Designing a minibinder against a hemerythrin-like protein

The binder covers a helical surface of a hemerythrin-like metal-binding protein from Desulfovibrionaceae, where nonpolar side chains lie among many acidic ones and a few basic ones. Every structure and binding outcome here comes from computation, with nothing measured in the laboratory.

Target sequence: MSAKQNPAGFTPELTLGVRELDEQHETLFRMLDRIDTVSPDMYRQLDDDETDAMLDIMNDLKDAALQHFGYEENLMDETDYPGLDDQQDAHERFIDDLIRLEAELMNGTSVPPVKLHAFLADWFADHVRELDRPFAEFRNKSAI

Starting binder, 64 residues: SREKFIKSLVNAIDNANDRQRERIVKILLDLGFSREFVEAVKDRLKDEDFRERAEEAIEEHFSQ

Structure prediction before any mutation:
Amino acid sequence: MSAKQNPAGFTPELTLGVRELDEQHETLFRMLDRIDTVSPDMYRQLDDDETDAMLDIMNDLKDAALQHFGYEENLMDETDYPGLDDQQDAHERFIDDLIRLEAELMNGTSVPPVKLHAFLADWFADHVRELDRPFAEFRNKSAI
Amino acid sequence: SREKFIKSLVNAIDNANDRQRERIVKILLDLGFSREFVEAVKDRLKDEDFRERAEEAIEEHFSQ
């Protein structure tokens, strides 16, 4: 049974039906899979080389998240979506949290990979359900 | 690690909007990084107007 498992994060129920957003979400969840490749043990503290590899992953994730958030916020602005401010606040807090996590990695207050993966996967899944899905529903209603 | 983190911060600030740029600088100051570190990030930023605003925030923080 082992297999294939999954990214615990990206499940079919997270699909919004907006192709570009769904593709960007899938890309972000696949980046989380790279966290599992940094160390053979998800539960132990990272060494210096593993921290460098994790910082590369975190940098790539921040860049992809900023591009995705900008795309998403532009769509919301173009449609006069009333939830745009709440979306922007959530996106900004996520970037803040990523920077704080990177600083912890740098200061030797190591974050085990399992904790980092869980935080990120839970954040993205909850964000898609609670903030992105209402926008997708708003967009579909407005297109009619 | 230090150089990679600085590069990551510079990339994040350069690719962020003005509101988020201000928040990132504030986070670095609140986390207690040295003036030298925060200046090193600021000096690598592409946007000259934002570098000036960041220097004001740095000066204000370390004047306390």
């Amino acid at each position: 049974m082992s297999a294939k498992q999954n990214p615990a994060g990206f499940t079919p129920e997270l699909t919004l039906g907006v192709r570009e957003l769904d593709e960007q979400h899938e890309t972000l969840f696949r980046m989380l899979d790279r966290i599992d490749t940094v160390s053979p043990d998800m539960y132990r503290q990272l060494d210096d080389d593993e921290t460098d590899a994790m910082l590369d992953i975190m940098n790539d994730l921040k860049d992809a998240a900023l591009q995705h958030f900008g795309y998403e916020e532009n769509l919301m602005d173009e449609t006069d979506y009333p939830g745009l401010d709440d979306q922007q606040d959530a996106h900004e807090r996520f970037i803040d949290d990523l920077i704080r996590l990177e600083a912890e990695l740098m200061n030797g207050t190591s974050v085990p990979p399992v904790k980092l993966h869980a935080f990120l996967a839970d954040w993205f899944a909850d964000h898609v359900r609670e903030l992105d899905r209402p926008f997708a529903e708003f967009r579909n209603k407005s297109a009619i | 690690s230090r150089e990679k983190f600085i590069k990551s911060l510079v990339n994040a600030i350069d690719n962020a909007n003005d509101r988020q740029r201000e928040r990132i600088v504030k986070i670095l100051l609140d986390l207690g990084f040295s003036r030298e570190f925060v200046e090193a990030v600021k000096d690598r930023l592409k946007d000259e107007d934002f570098r000036e605003r960041a220097e004001e925030a740095i000066e204000e923080h370390f004047s306390q």

At the start, the binder's first helix sets F5 against target E102, A103 and M106, while binder K4 pairs with target D56. The second helix runs along target E92, I95, D96, I99 and R100. Each mutant is made from, and compared with, the baseline, meaning the best design so far.

Mutant 1. Does F33I improve, impair or maintain binding? Prediction: it likely impairs binding greatly. F33, in a binder loop, rests against target A103. Isoleucine makes no lasting contact with the target, and the binder shifts position. The shorter, branched side chain probably lacks the reach of the ring.

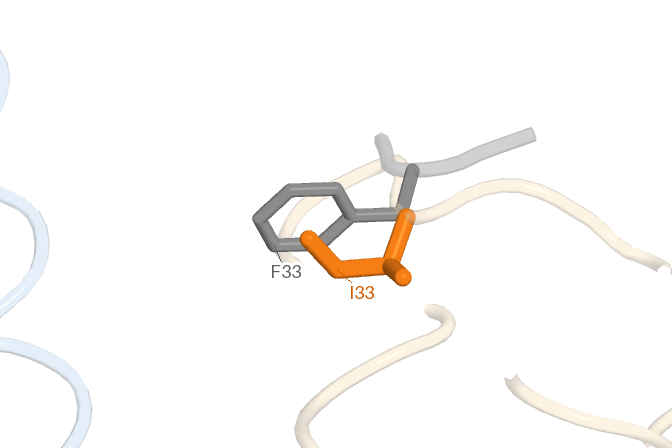
F33I, with the old binder overlaid on the new pose, the old side chain gray and the new one orange; target residues, blue in close-ups, are too distant to appear. Each close-up shows one of several predicted models, with close polar atoms joined by dashes; the description keeps to bonds found in a majority of the models.

Mutant 2. Rate I27H: helps, hurts or neutral? Prediction: it hurts badly. I27, in the binder's second helix, lies against target D96 and R100. Histidine touches target D96 and I99 and hydrogen-bonds to the D96 backbone, while binder Q20 loses its hydrogen bond to D96. A polar ring seems a poor substitute for an aliphatic side chain here.

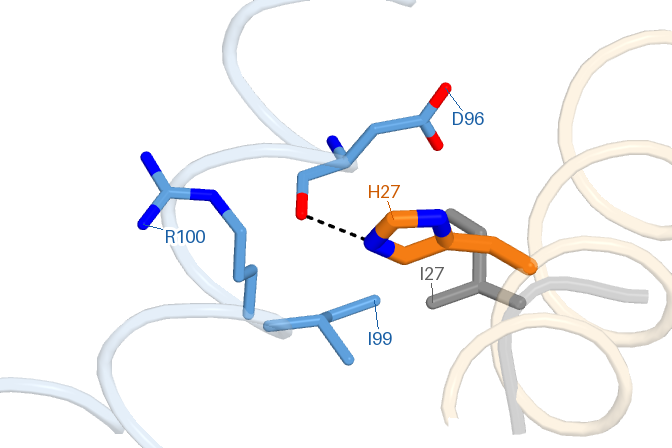
I27H beside target D96, I99 and R100.

Mutant 3. A quick check on R23I: gain, loss or wash? Prediction: a gain, and this becomes the baseline. In the second helix, isoleucine keeps arginine's contact with target E92 but gives up its salt bridge to target D96. Binder R19 leaves target D89 and E92 to pair with E73 and touch Q88, and the backbone of binder N15 gains a hydrogen bond to target Q67. The benefit may come from this rearrangement as much as from isoleucine itself.

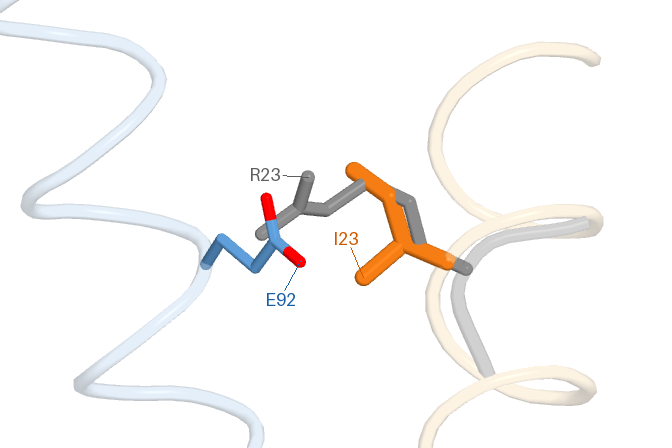
R23I beside target E92, with the old binder overlaid on the new pose.

Mutant 4. Would swapping the baseline for R19Y+I23R improve binding? Prediction: no, a setback. Both mutations lie in the second helix. Uncharged tyrosine loses R19's salt bridge to target E73 and contact with Q88, finding no steady partner. The restored R23 forms salt bridges with target E92 and D96, where isoleucine simply touched E92. The binder shifts and trades hydrogen bonds elsewhere, so the cost is hard to assign.

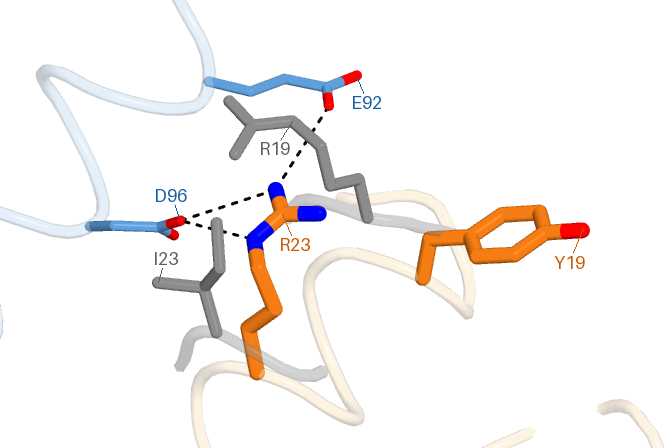
R19Y+I23R with target E92 and D96, the old binder overlaid on the new pose.

Mutant 5. Is F5N worth making in the binder? Prediction: probably not, as binding is expected to fall sharply. In this baseline, F5 of the first helix spans target I99, E102, A103 and M106. Asparagine retains only M106. It is probably too small and polar to cover this largely nonpolar patch.

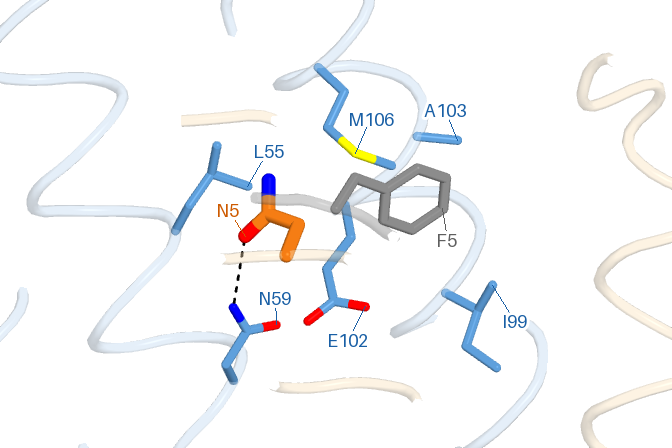
F5N among target L55, N59, I99, E102, A103 and M106.

Mutant 6. Does L31W improve, impair or maintain binding? Prediction: it likely maintains it, so the baseline stays. L31, in the binder's second helix, leans on target R100. Tryptophan keeps that contact and extends to target A103. There appears to be room for a large ring, but little reward for it.

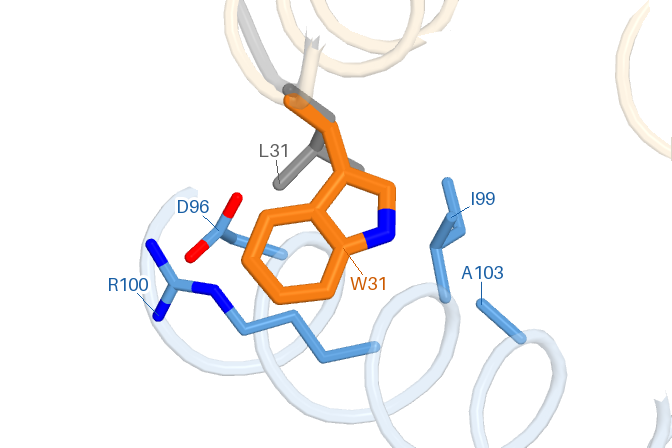
L31W near target D96, I99, R100 and A103.

Mutant 7. Rate I27Y: helps, hurts or neutral? Prediction: it hurts. Binder I27 now nestles against target I95, D96 and I99. Tyrosine hydrogen-bonds to the D96 backbone and stays against D96 and I99, but lets go of I95. Binder R19 also gains a salt bridge to target E92. The added polar contacts apparently do not make up for isoleucine's fit.

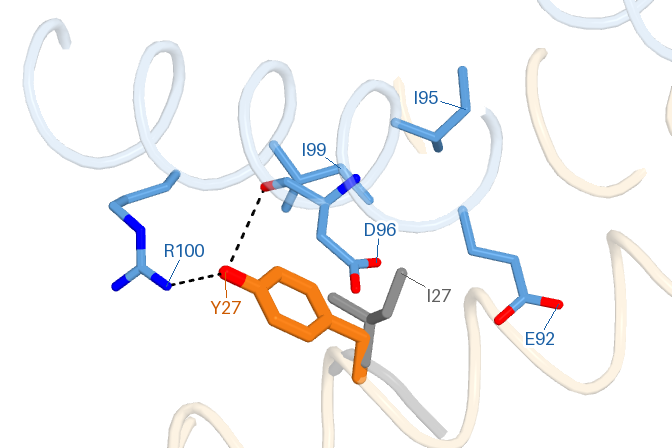
I27Y with target E92, I95, D96, I99 and R100.

Mutant 8. A quick check on L31A: gain, loss or wash? Prediction: a large loss. Leucine's contact with target R100 disappears, and alanine offers only a backbone hydrogen bond to target N107. Binder N15, R19 and I27 also lose their links to target Q67, E73 and I95, respectively. A side chain long enough to reach R100 may help seat the whole second helix.

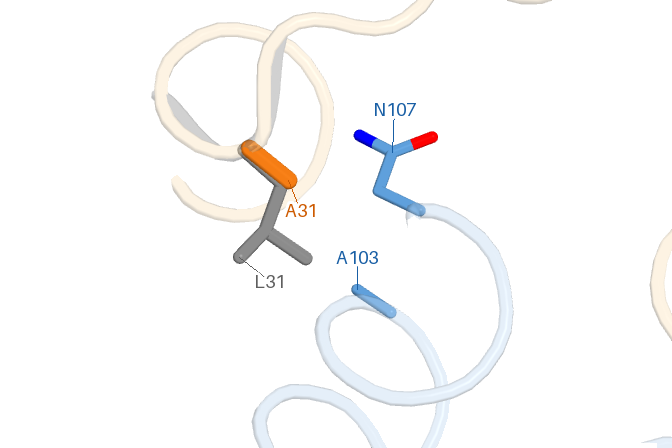
L31A with target A103 and N107, the old binder overlaid on the new pose.

Mutant 9. Would replacing the baseline with F5V improve binding? Prediction: no, a step back. Valine touches target L55 and M106 but gives up the ring's contacts with I99, E102 and A103. It costs less than asparagine did, suggesting that nonpolar character helps at this position but that size matters too.

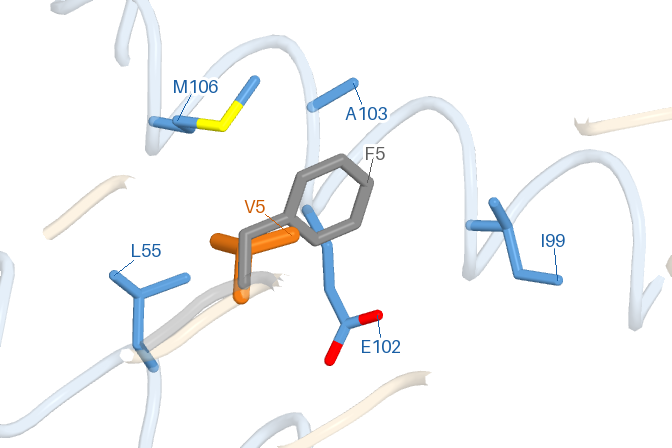
F5V among target L55, I99, E102, A103 and M106.

Mutant 10. Consider A54V for the binder: is it worth it? Prediction: probably, yes; a gain in binding is expected, and A54V joins R23I in the baseline. This position is in the binder's fourth helix, where neither alanine nor valine has steady contact with the target. The contacts do not explain the gain.

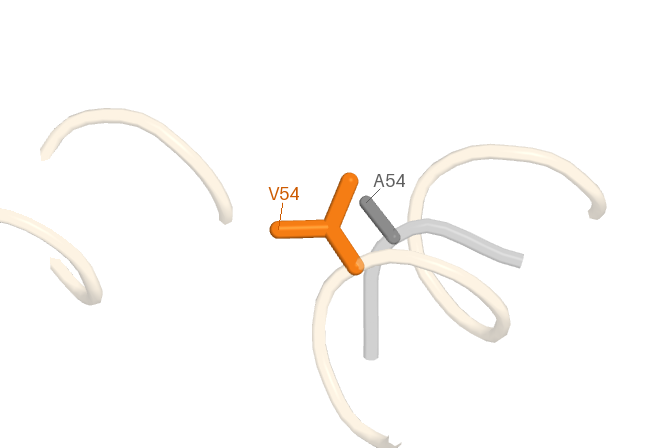
A54V, with no target residue near enough to be drawn.

Mutant 11. Does I23R+I27Y improve, impair or maintain binding? Prediction: it likely impairs binding severely. Arginine keeps the contact with target E92 and adds salt bridges to E92 and D96, while tyrosine again loses target I95. Binder R19 no longer pairs with target E73. Each incoming residue has already fared worse than isoleucine in a single-mutation comparison, so both plausibly contribute.

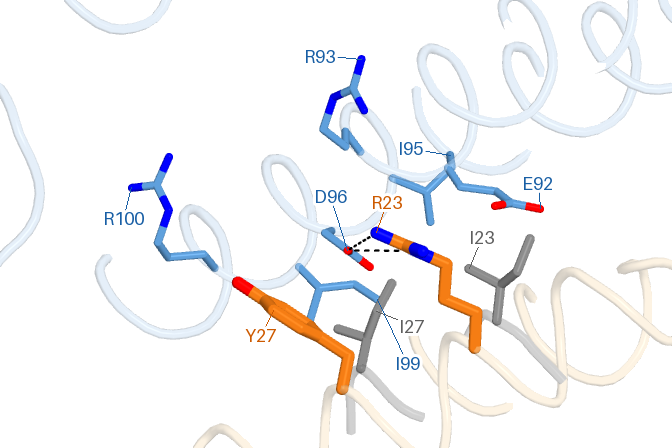
I23R+I27Y with target E92, R93, I95, D96, I99 and R100.

Mutant 12. Rate Q20Y: helps, hurts or neutral? Prediction: neutral, and it is not kept. Q20, in the binder's second helix, now touches target L66 and hydrogen-bonds to its backbone. Tyrosine lies across target L66, F69 and E73 and hydrogen-bonds to E73 instead. The wider contact may merely offset the lost backbone bond.

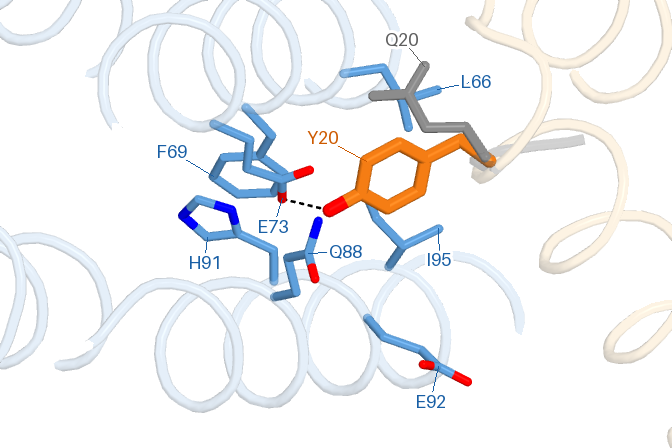
Q20Y with surrounding target residues, including L66, F69 and E73.

Mutant 13. A quick check on Q20W: gain, loss or wash? Prediction: a wash, leaving the baseline unchanged. Tryptophan likewise exchanges the bond to target L66 for one to E73, and spreads over target L66, F69, H91, E92 and I95. Binder R2 and K4 lose touch with target M106 and L55, respectively. Covering more surface here brings no computed advantage.

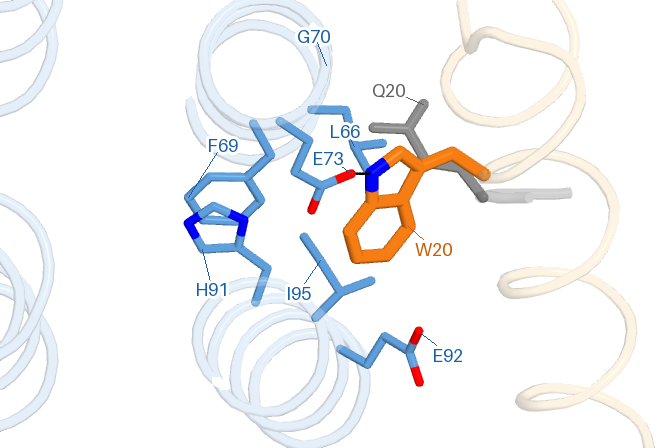
Q20W with target L66, F69, G70, E73, H91, E92 and I95.

Mutant 14. Would swapping the baseline for R2N improve binding? Prediction: no, a lateral change that is not carried forward. R2, at the start of the binder's first helix, rests on target M106, which asparagine only grazes. Nearby, binder K4 gains a salt bridge to target D52 as binder S1 loses its hydrogen bond there. The arginine's contact seems dispensable.

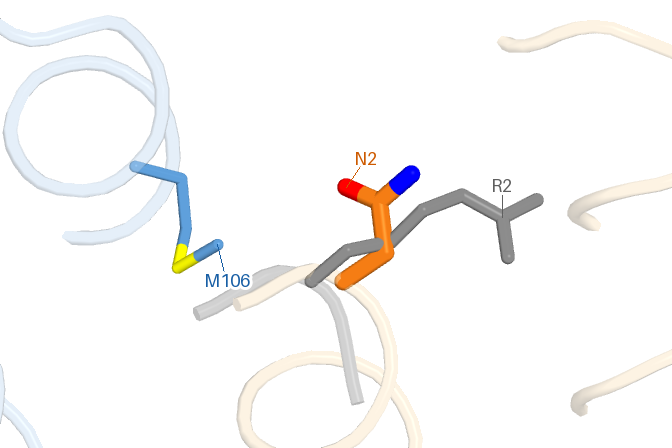
R2N beside target M106.

Mutant 15. Is F5W+L31Q worth making in the binder? Prediction: probably, yes; stronger binding is expected, and both mutations enter the baseline. Tryptophan keeps phenylalanine's contacts with target E102, A103 and M106, adds L55, and donates a hydrogen bond to E102, which phenylalanine's ring cannot do. Glutamine preserves leucine's contact with target R100 and hydrogen-bonds to the side chain and backbone of target D96. Both add polar bonds while retaining packing, but neither is tried alone, so the credit belongs to the pair.

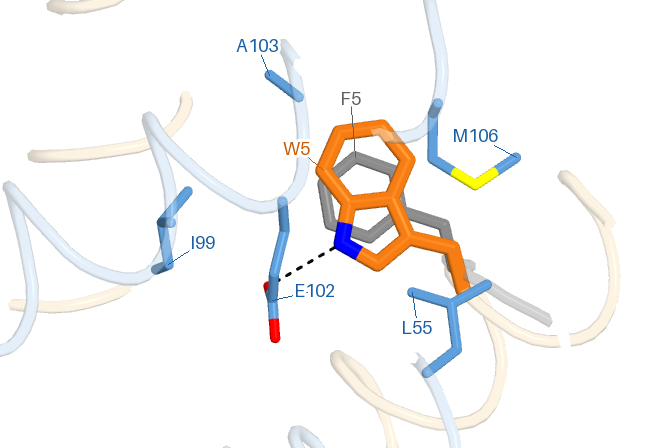
F5W among target L55, I99, E102, A103 and M106.

Mutant 16. Does Q20K improve, impair or maintain binding? Prediction: it likely impairs binding by a wide margin. Lysine abandons glutamine's hold on target L66 for a salt bridge with target D96. The binder moves, and its S1 and K4 lose contacts with target D52. Glutamine, tyrosine and tryptophan all touched L66, so the new charge pair may pull the binder out of a better placement.

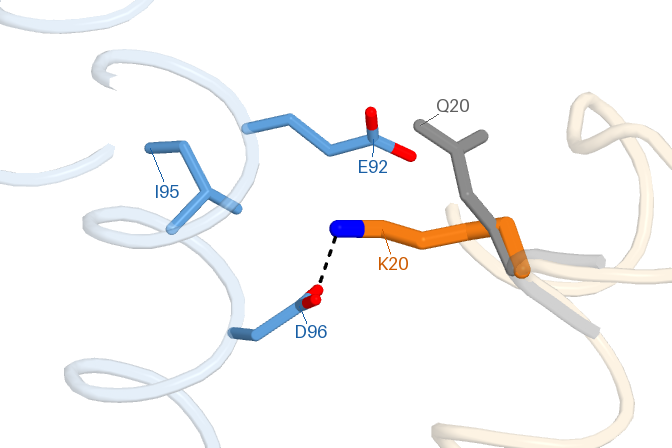
Q20K with target E92, I95 and D96, the old binder overlaid on the new pose.

Mutant 17. Rate I27H on the present baseline: helps, hurts or neutral? Prediction: it hurts greatly, as before. Histidine keeps target I95 and D96 and hydrogen-bonds to D96 and the backbone of target E92, but loses isoleucine's contact with target I99. Binder W5 also parts from target L55. Although the lost contacts vary, every polar ring tried here fares worse, which suggests a preference for a compact aliphatic side chain.

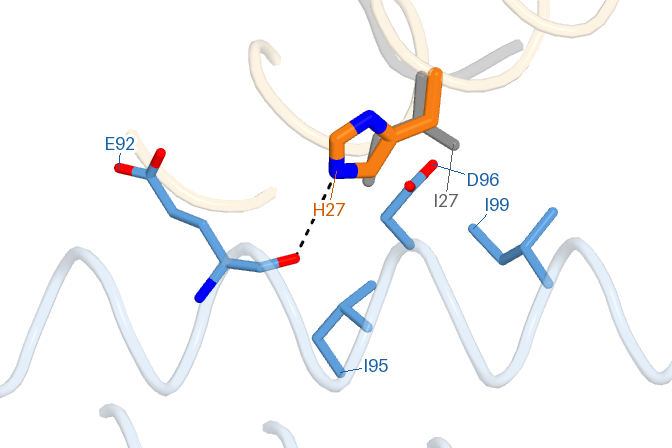
I27H beside target E92, I95, D96 and I99.

The best design carries F5W+R23I+L31Q+A54V. It is predicted to bind far better than the starting binder, and its interface is modelled with confidence.

Final binder: SREKWIKSLVNAIDNANDRQREIIVKILLDQGFSREFVEAVKDRLKDEDFRERVEEAIEEHFSQ

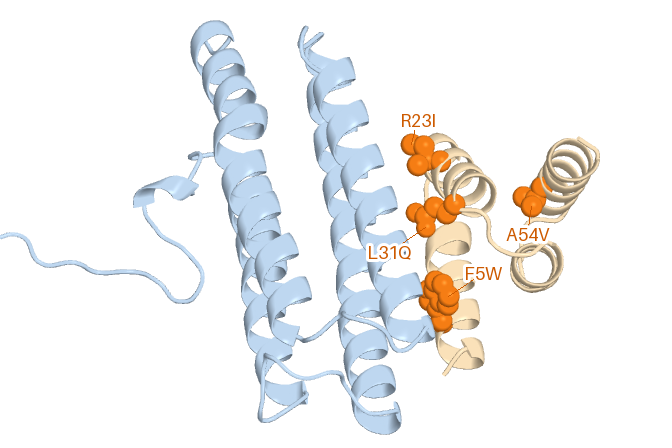
The final complex, with the target pale blue, the binder pale orange and the side chains that differ from the start as orange spheres.

What does this target want from a binder? On the first helix, the predictions favor a large aromatic residue at position 5, covering target E102, A103 and M106. On the second, they favor isoleucine at 27 against target I95, D96 and I99, and isoleucine over arginine at 23, with binder R19 paired to target E73. Position 31 appears to need enough length to reach target R100, and glutamine there does best in combination with tryptophan at 5. Phenylalanine at 33 is favored over isoleucine beside target A103, and valine at 54 helps for reasons the interface does not reveal.

Binder position 20 accepts glutamine, tyrosine or tryptophan, all uncharged and in contact with target L66, and position 2 tolerates asparagine. The predictions argue against small side chains at 5 and 31, polar rings at 27, and lysine at 20. Acidic as this surface is, a new salt bridge is no assurance of better predicted binding, especially when it displaces existing contacts.